Side-Chain Substitutions in a Minibinder for a Helix-Turn-Helix Regulator

The target is a helix-turn-helix transcriptional regulator from Alphaproteobacteria.

Target sequence: MGSPMLEPTIARRPNDCPAEDWLGFLGHRWNALVLWHLSGGPKRYSELLALLPRISPKVLTERLAGMTARGLARRDETNTYPREVTYSLTAQGEALRCLLSDLYDWAAVVAQEDSATFRVKDEPTR

Starting binder sequence: MPKKLTVKFSENASPEVRRAAEFLAELMNEALKRSESERAYKLAQRFLNFFIDFAEAVDESRKNQ

Co-folded model of the target and the binder:
Amino acid sequence: MGSPMLEPTIARRPNDCPAEDWLGFLGHRWNALVLWHLSGGPKRYSELLALLPRISPKVLTERLAGMTARGLARRDETNTYPREVTYSLTAQGEALRCLLSDLYDWAAVVAQEDSATFRVKDEPTR
Amino acid sequence: MPKKLTVKFSENASPEVRRAAEFLAELMNEALKRSESERAYKLAQRFLNFFIDFAEAVDESRKNQ
């Protein structure tokens, strides 16, 4: 059974929801930066190492495998010689990247508009 | 019972990133007050940390001149 590529939320799994698994994984160091750098287009493994100079190769490999297993990234090998491995965002990974960018932009605007008073209101209308 | 989320920035986080992250943390803290789950707190903290790292990367990219 092939899932559509845009079937990100599946809330019927018994032991935990997919969001919990993803947030537990994404909260590990480096994942935000890996996601960000993949958003600029396909990257070779060596390019990602260069963009993240303090990450160890073992950690980068683990982060990419985790993103791939969760459907956020995909790994491709080129037909060229020598063969190269590249990583890129899937449609789901790109959607997440867009949501995060929009969330940042929205939050920055609201915070600039005295967001400190924004949340206060409530009250029951009689 | 619900704990407050911690907001940690890199040394060079811009004012925009700081404001956005603090605003989002306050929204999430209000929601956590009503929910009170230790699991919800842990997930929210993980997301906030991830969001901050992502926002700093976006901001740094936009400021490269």

All structures and binding outcomes here are computer predictions, not measurements.

The first trial changes binder Phe50 to Ser. In the binder's second helix, the phenyl ring lies against target Leu26, Asn31, Ala32 and Leu100. The predicted consequence for complex formation is a loss, and the starting design remains the incumbent, the best so far. The variant has no reliable placement on the target, possibly because serine leaves a hydrophobic patch uncovered and, in this sequence, nothing compensates.

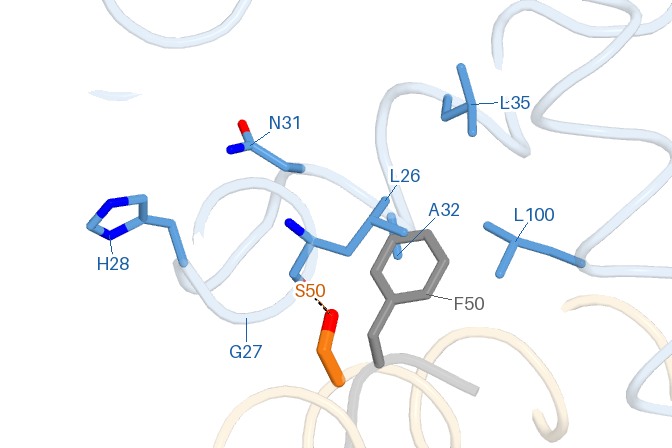
Binder Phe50 (gray) to Ser (orange), with target residues in blue, including Leu26, Gly27, Asn31, Ala32 and Leu100. In every panel, a dashed line is a polar contact in that particular model; a bond that most other predictions lack is treated as absent in the text.

The second trial changes Glu16 to Asn in the binder's first helix, where the glutamate only grazes target Tyr104 and Ala108. Following this substitution, the modelled complex is about equally stable, and the incumbent stays. The shorter, neutral asparagine sits more snugly against both residues, but that contact alone appears to add little.

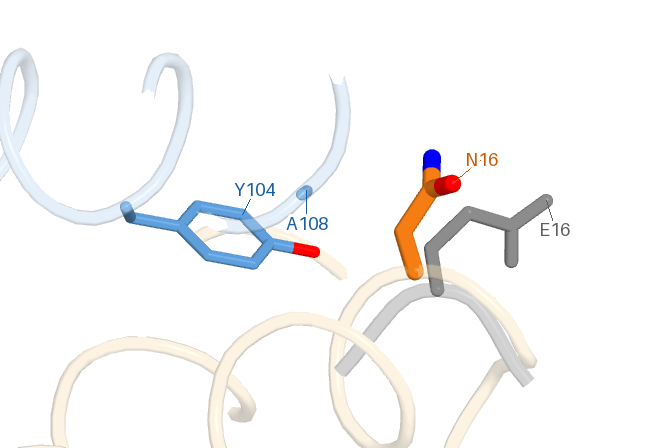
Binder Glu16 to Asn, beside target Tyr104 and Ala108.

The third trial combines Ala20 to Val in the first helix with Ala55 to Leu in the second. Both alanines touch target Tyr104, and binder Ala20 also meets target Ala107 and Ala108. The variant is expected to bind more weakly than the incumbent and is dropped. Its position on the target is uncertain. Added bulk may crowd the target helix, although either substitution could be responsible.

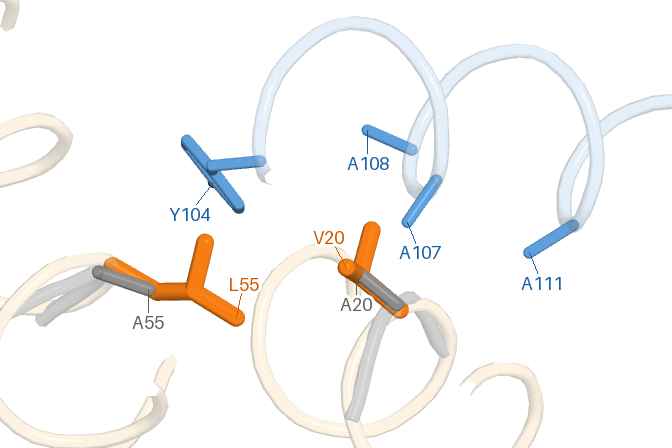
Binder Ala20 to Val and Ala55 to Leu, overlaid on the earlier design's pose, near target Tyr104, Ala107, Ala108 and Ala111.

The fourth trial changes binder Met1 to Gln, Glu16 to Asn and Arg46 to Asp. Met1, at the chain's tip, has no lasting contact, Glu16 brushes target Tyr104 and Ala108, and Arg46, in the second helix, rests on target Gly24. With these substitutions in place, predicted binding rises, and the variant becomes the incumbent.

Binder Gln1 stays unengaged, Asn16 again settles against target Tyr104 and Ala108, and Asp46 just reaches target Gly27. The backbone of binder Val17 gains a hydrogen bond to target Tyr104. Since Asn16 alone made little difference, the shorter, oppositely charged residue at position 46 is a plausible contributor, but its effect is not isolated.

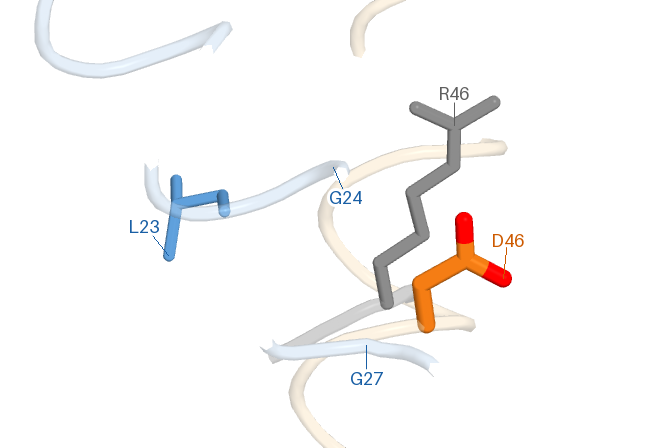
Binder Arg46 to Asp, near target Leu23, Gly24 and Gly27.

The fifth trial changes Arg39 to Pro, Leu43 to Ala and Asp59 to Asn, all in the binder's second helix. Arg39 forms a hydrogen bond with target Asn15 and a salt bridge with target Glu20. Leu43 leans on target Glu20 and Leu23, and Asp59 hydrogen-bonds to target Tyr104. Together the substitutions hurt predicted binding and are discarded. No dependable bound arrangement emerges. Losing the charge pair, shrinking the leucine and altering a hydrogen-bond partner could each contribute.

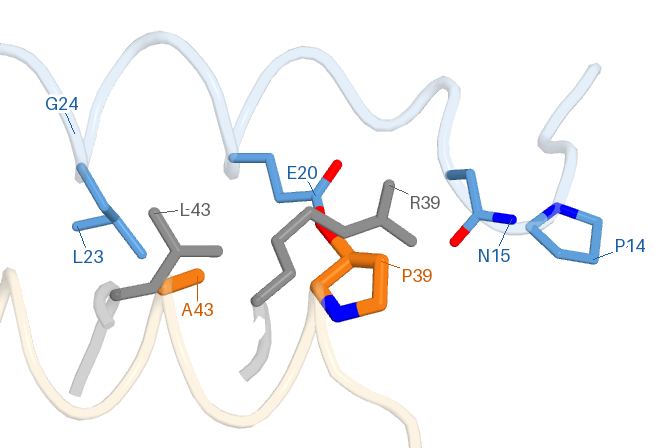
Binder Leu43 to Ala and Arg39 to Pro, near target Asn15, Glu20 and Leu23.

The sixth trial pairs binder Phe23 to Glu with Arg39 to Asn. From the first helix, Phe23 nestles among target Trp106, Ala107, Val110 and Ala111, while Arg39 engages target Asn15 and Glu20. The computed effect on complex formation is a loss, so the incumbent stands. The variant's contacts cannot be assigned with confidence. It probably suffers from placing a charge on a nonpolar surface, giving up the salt bridge, or both.

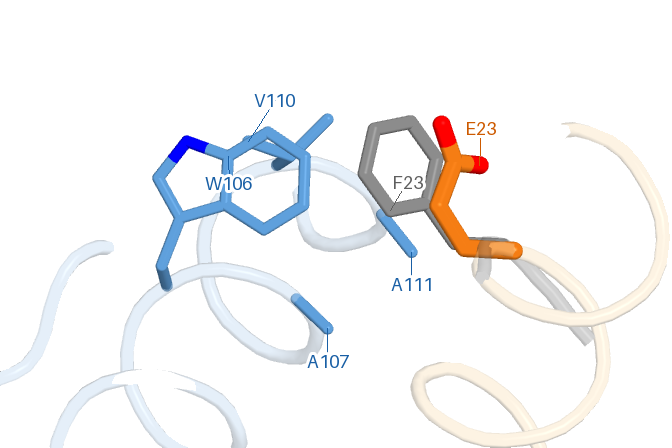
Binder Phe23 to Glu, facing target Trp106, Ala107, Val110 and Ala111.

The seventh trial changes binder Ala20 to Gln and Phe47 to Gln. Ala20 fits against target Tyr104, Ala107 and Ala108, and Phe47, in the second helix, covers target Leu23, Leu100 and Leu103. Following these substitutions, the predicted complex is far less stable, and neither is kept. No trustworthy pose remains. Glutamine is plausibly too large for the first site and too polar for the second, but their shares of the loss are unknown.

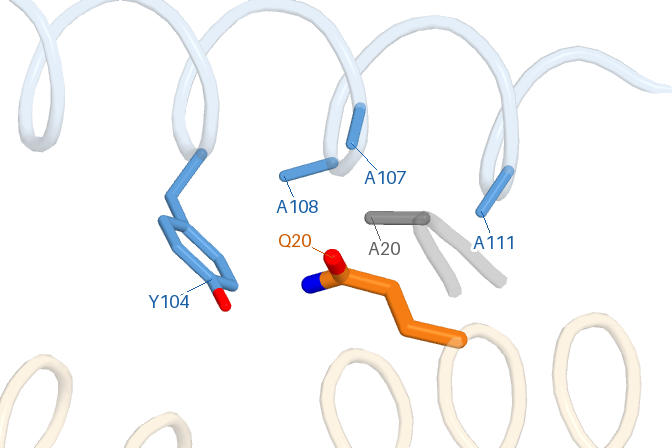
Binder Ala20 to Gln, near target Tyr104, Ala107, Ala108 and Ala111.

The eighth trial changes Asp53 to Ile in the binder's second helix, where the aspartate lightly touches target Ala32 and Leu33. This variant is expected to show weaker binding than the incumbent and is set aside. Its placement is unresolved, and the faint original contacts do not explain the loss. Nonpolar neighbors evidently do not guarantee that a nonpolar replacement helps.

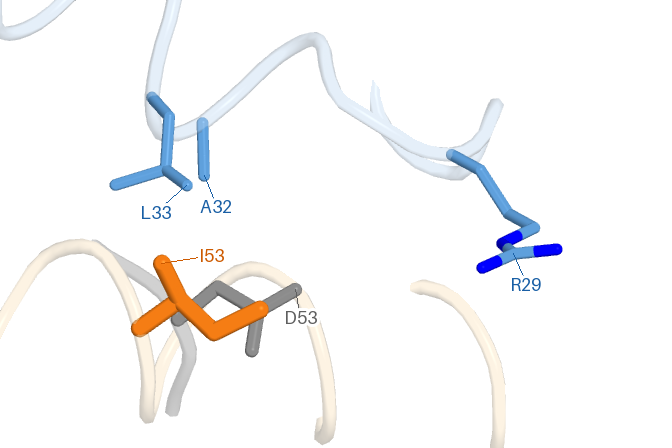
Binder Asp53 to Ile, beside target Arg29, Ala32 and Leu33.

The ninth trial changes only binder Ala20 to Leu, replacing the methyl group that meets target Tyr104, Ala107 and Ala108. With leucine in place, predicted binding falls sharply, and the incumbent is retained. The binder no longer adopts a well-defined position. This single substitution suggests that the binder and target helices approach too closely here for a larger side chain, which also fits the trials containing valine and glutamine.

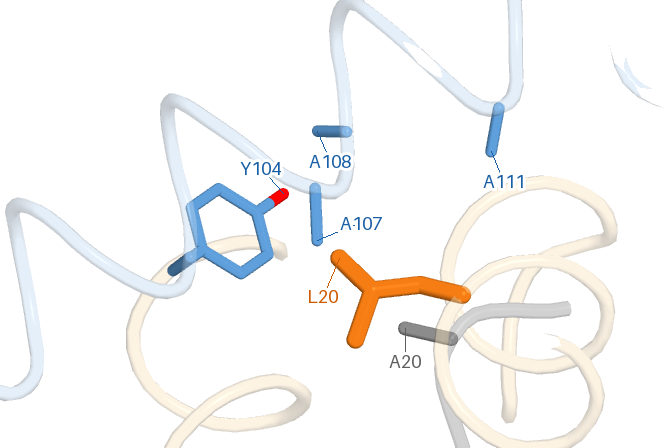
Binder Ala20 to Leu, near target Tyr104, Ala107, Ala108 and Ala111.

The tenth trial applies Phe50 to Ser to the present incumbent, whose ring still contacts target Leu26, Asn31, Ala32 and Leu100. The predicted consequence for complex formation is a gain, and Ser50 joins the incumbent. The serine hydrogen-bonds to the target backbone at Leu26 and Gly27. Binder Phe47, Asp53 and Phe54 gain contacts with target Leu26, Leu33 and Ala32, respectively, while binder Leu43 loses target Leu23.

The small side chain may let its neighbors settle closer. Yet the same substitution lost in the first trial, before the binder carried Gln1, Asn16 and Asp46. Of these, Asp46 lies one helical turn away and seems the likeliest influence, though this is untested. A substitution's value can depend on the sequence around it.

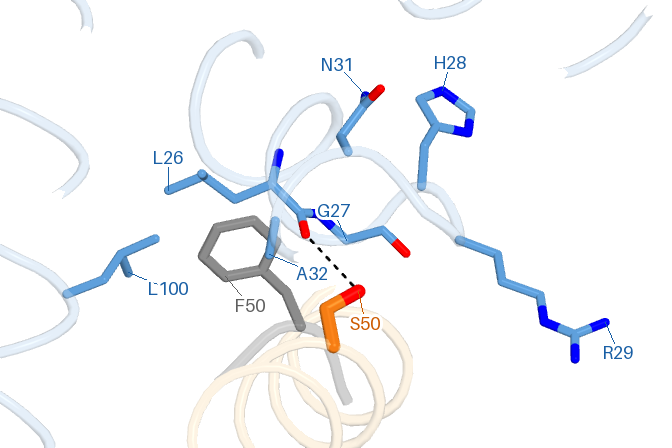
Binder Phe50 to Ser, near target Leu26, Gly27, Asn31, Ala32 and Leu100.

The eleventh trial changes binder Leu27 to Asp, Ala55 to Leu and Ser61 to Ala. Leu27, in the first helix, skims target Trp106. In the second, Ala55 touches target Tyr104 and Ser61 touches target Trp36. Following these substitutions, the modelled complex is much less stable, and all are dropped. No convincing bound structure results. A charge at position 27 might disrupt nonpolar packing within the binder or against the target, but the other substitutions cannot be excluded.

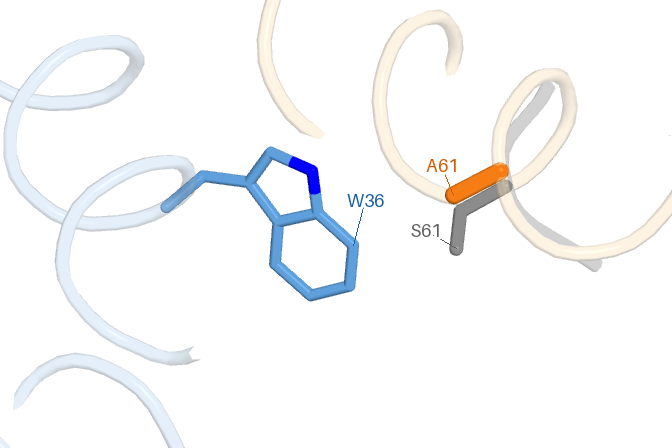
Binder Ser61 to Ala, overlaid on the earlier design's pose, beside target Trp36.

The twelfth trial combines binder Asp53 to Ile with Phe54 to Leu. Asp53 now rests on target Leu33, and its neighbor Phe54 sits among target Ala32, Trp36, Arg97, Leu100 and Ser101. The variant is expected to bind far more weakly than the incumbent and is rejected. Its contacts are uncertain. Ile53 was already unfavorable in an earlier background, and the larger loss here suggests, without proving, that leucine cannot fill the aromatic ring's place.

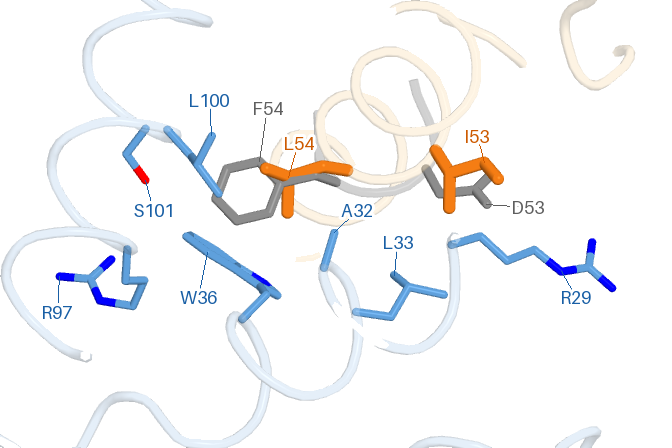
Binder Phe54 to Leu and Asp53 to Ile, near target Ala32, Leu33, Trp36, Arg97 and Leu100.

The thirteenth trial changes binder Asn12 to Lys and Ala55 to Met. Asn12 lies in a loop without persistent target contact, and Ala55 adjoins target Tyr104. With both in place, predicted binding rises, giving a new incumbent. Binder Lys12 remains unengaged, while Met55 lies against the tyrosine. Binder Phe51 takes over contact with target Leu100 from binder Phe47, and binder Arg19 loosens from target Ala111. Flexible methionine may mold itself to the aromatic ring, although an indirect contribution from the lysine is possible.

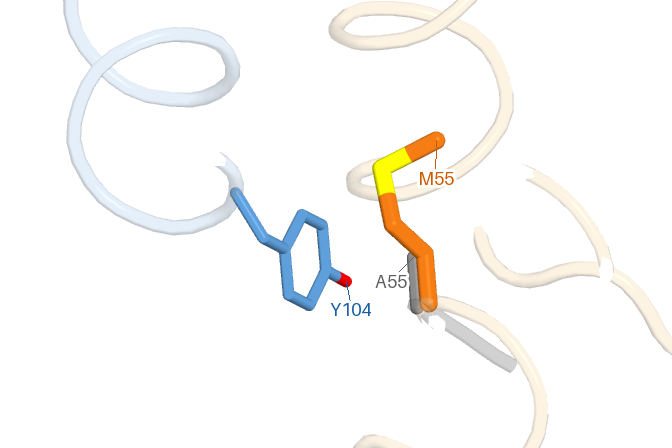
Binder Ala55 to Met, beside target Tyr104.

The fourteenth trial turns to Val7 to Leu, in a binder loop that makes no sustained contact with the target. The substitution helps predicted binding and is carried into the incumbent. Leucine makes no sustained contact either, so the interface offers no explanation. An effect on the binder's own packing is conceivable.

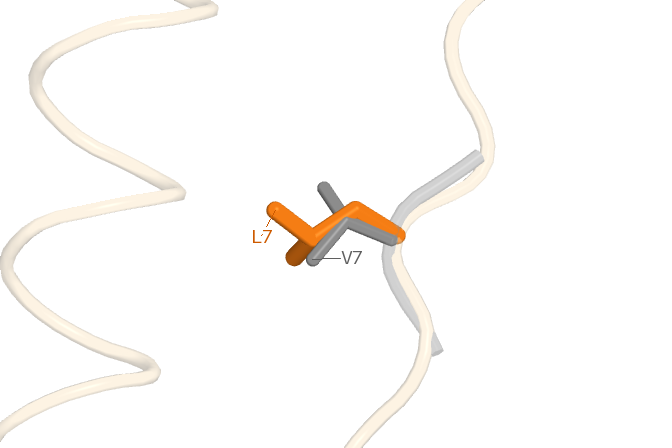
Binder Val7 to Leu, with no target residue close enough to show.

The fifteenth trial changes Arg19 to Pro in the binder's first helix, where arginine makes glancing contact with target Ala111 and Gln112. The computed result for complex formation is a loss, and Arg19 stays. Proline keeps the same marginal contacts, but binder Asn16 loses its contact with target Ala108. Lacking a backbone amide hydrogen, proline may distort the helix and shift the preceding turn.

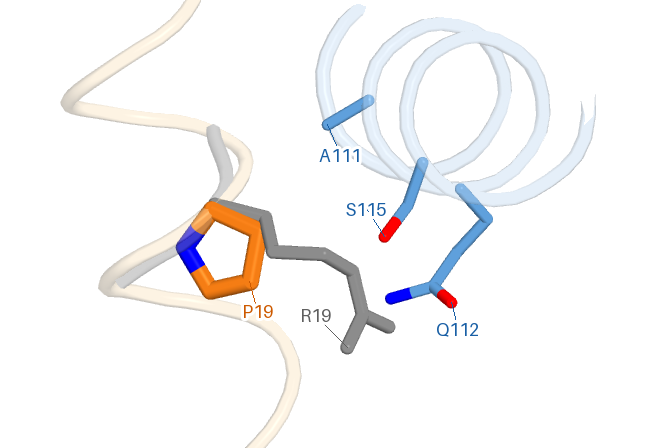
Binder Arg19 to Pro, near target Ala111, Gln112 and Ser115.

The sixteenth trial changes binder Asn16 to Phe, Ala20 to Phe and Val58 to Tyr. All three touch target Tyr104. Asn16 also meets target Ala108, Ala20 meets target Ala107 and Ala108, and Val58, in the second helix, meets target Trp36. Following these substitutions, the predicted complex is far less stable, and the incumbent holds. The variant cannot be positioned reliably. Crowding at position 20 would fit the earlier results, though the other new rings may also interfere.

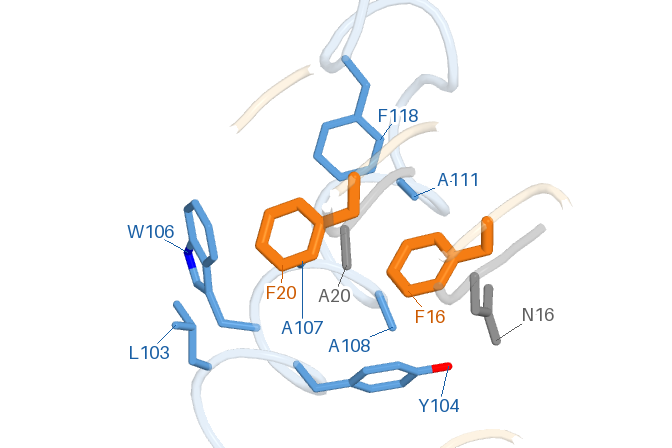
Binder Ala20 to Phe and Asn16 to Phe, near target Tyr104, Trp106, Ala107, Ala108 and Ala111.

The best design overall is the incumbent from the fourteenth trial. It carries Met1 to Gln, Val7 to Leu, Asn12 to Lys, Glu16 to Asn, Arg46 to Asp, Phe50 to Ser and Ala55 to Met. Its interface is modelled with confidence, and its predicted binding is far better than the starting design's.

Final binder sequence: QPKKLTLKFSEKASPNVRRAAEFLAELMNEALKRSESERAYKLAQDFLNSFIDFMEAVDESRKNQ

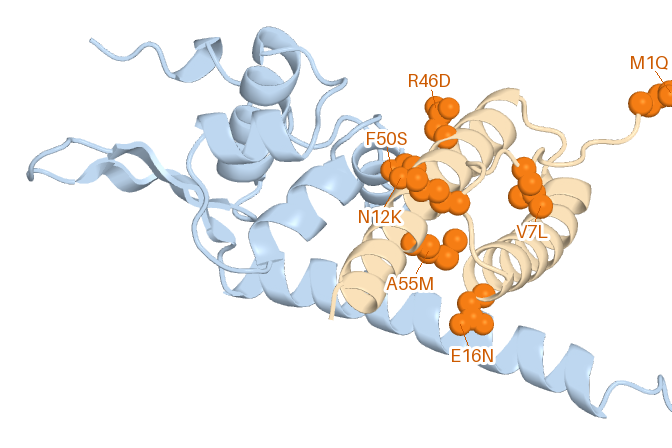
The final complex, with the target pale blue, the binder pale orange and side chains that differ from the start as orange spheres.

Against this target, the predictions favor two helices presenting a mostly nonpolar face. On the binder's first helix, they favor a small alanine at position 20, against target Tyr104, Ala107 and Ala108, and an aromatic ring at 23, beside target Trp106 and Val110. On the second, binder Phe47, Phe51 and Phe54 cover a leucine-rich surface and reach target Trp36 and Tyr104, while nonpolar Met55 and Val58 of the binder help enclose that tyrosine.

The favored polar residues have specific partners. Binder Arg39 and Arg62 form salt bridges with target Glu20 and Asp105, and binder Asp59 hydrogen-bonds to target Tyr104. Binder Ser50 bonds to the backbone of target Leu26, but is favored only in the background containing Gln1, Asn16 and Asp46. Many of these preferences rest on modelled contacts or combined substitutions. Single substitutions argue most directly against bulk at binder position 20, proline at 19 and isoleucine in place of Asp53. Less directly, the predictions disfavor polar or charged replacements at binder positions 23, 27 and 47, a smaller side chain at 54, and the loss of Arg39.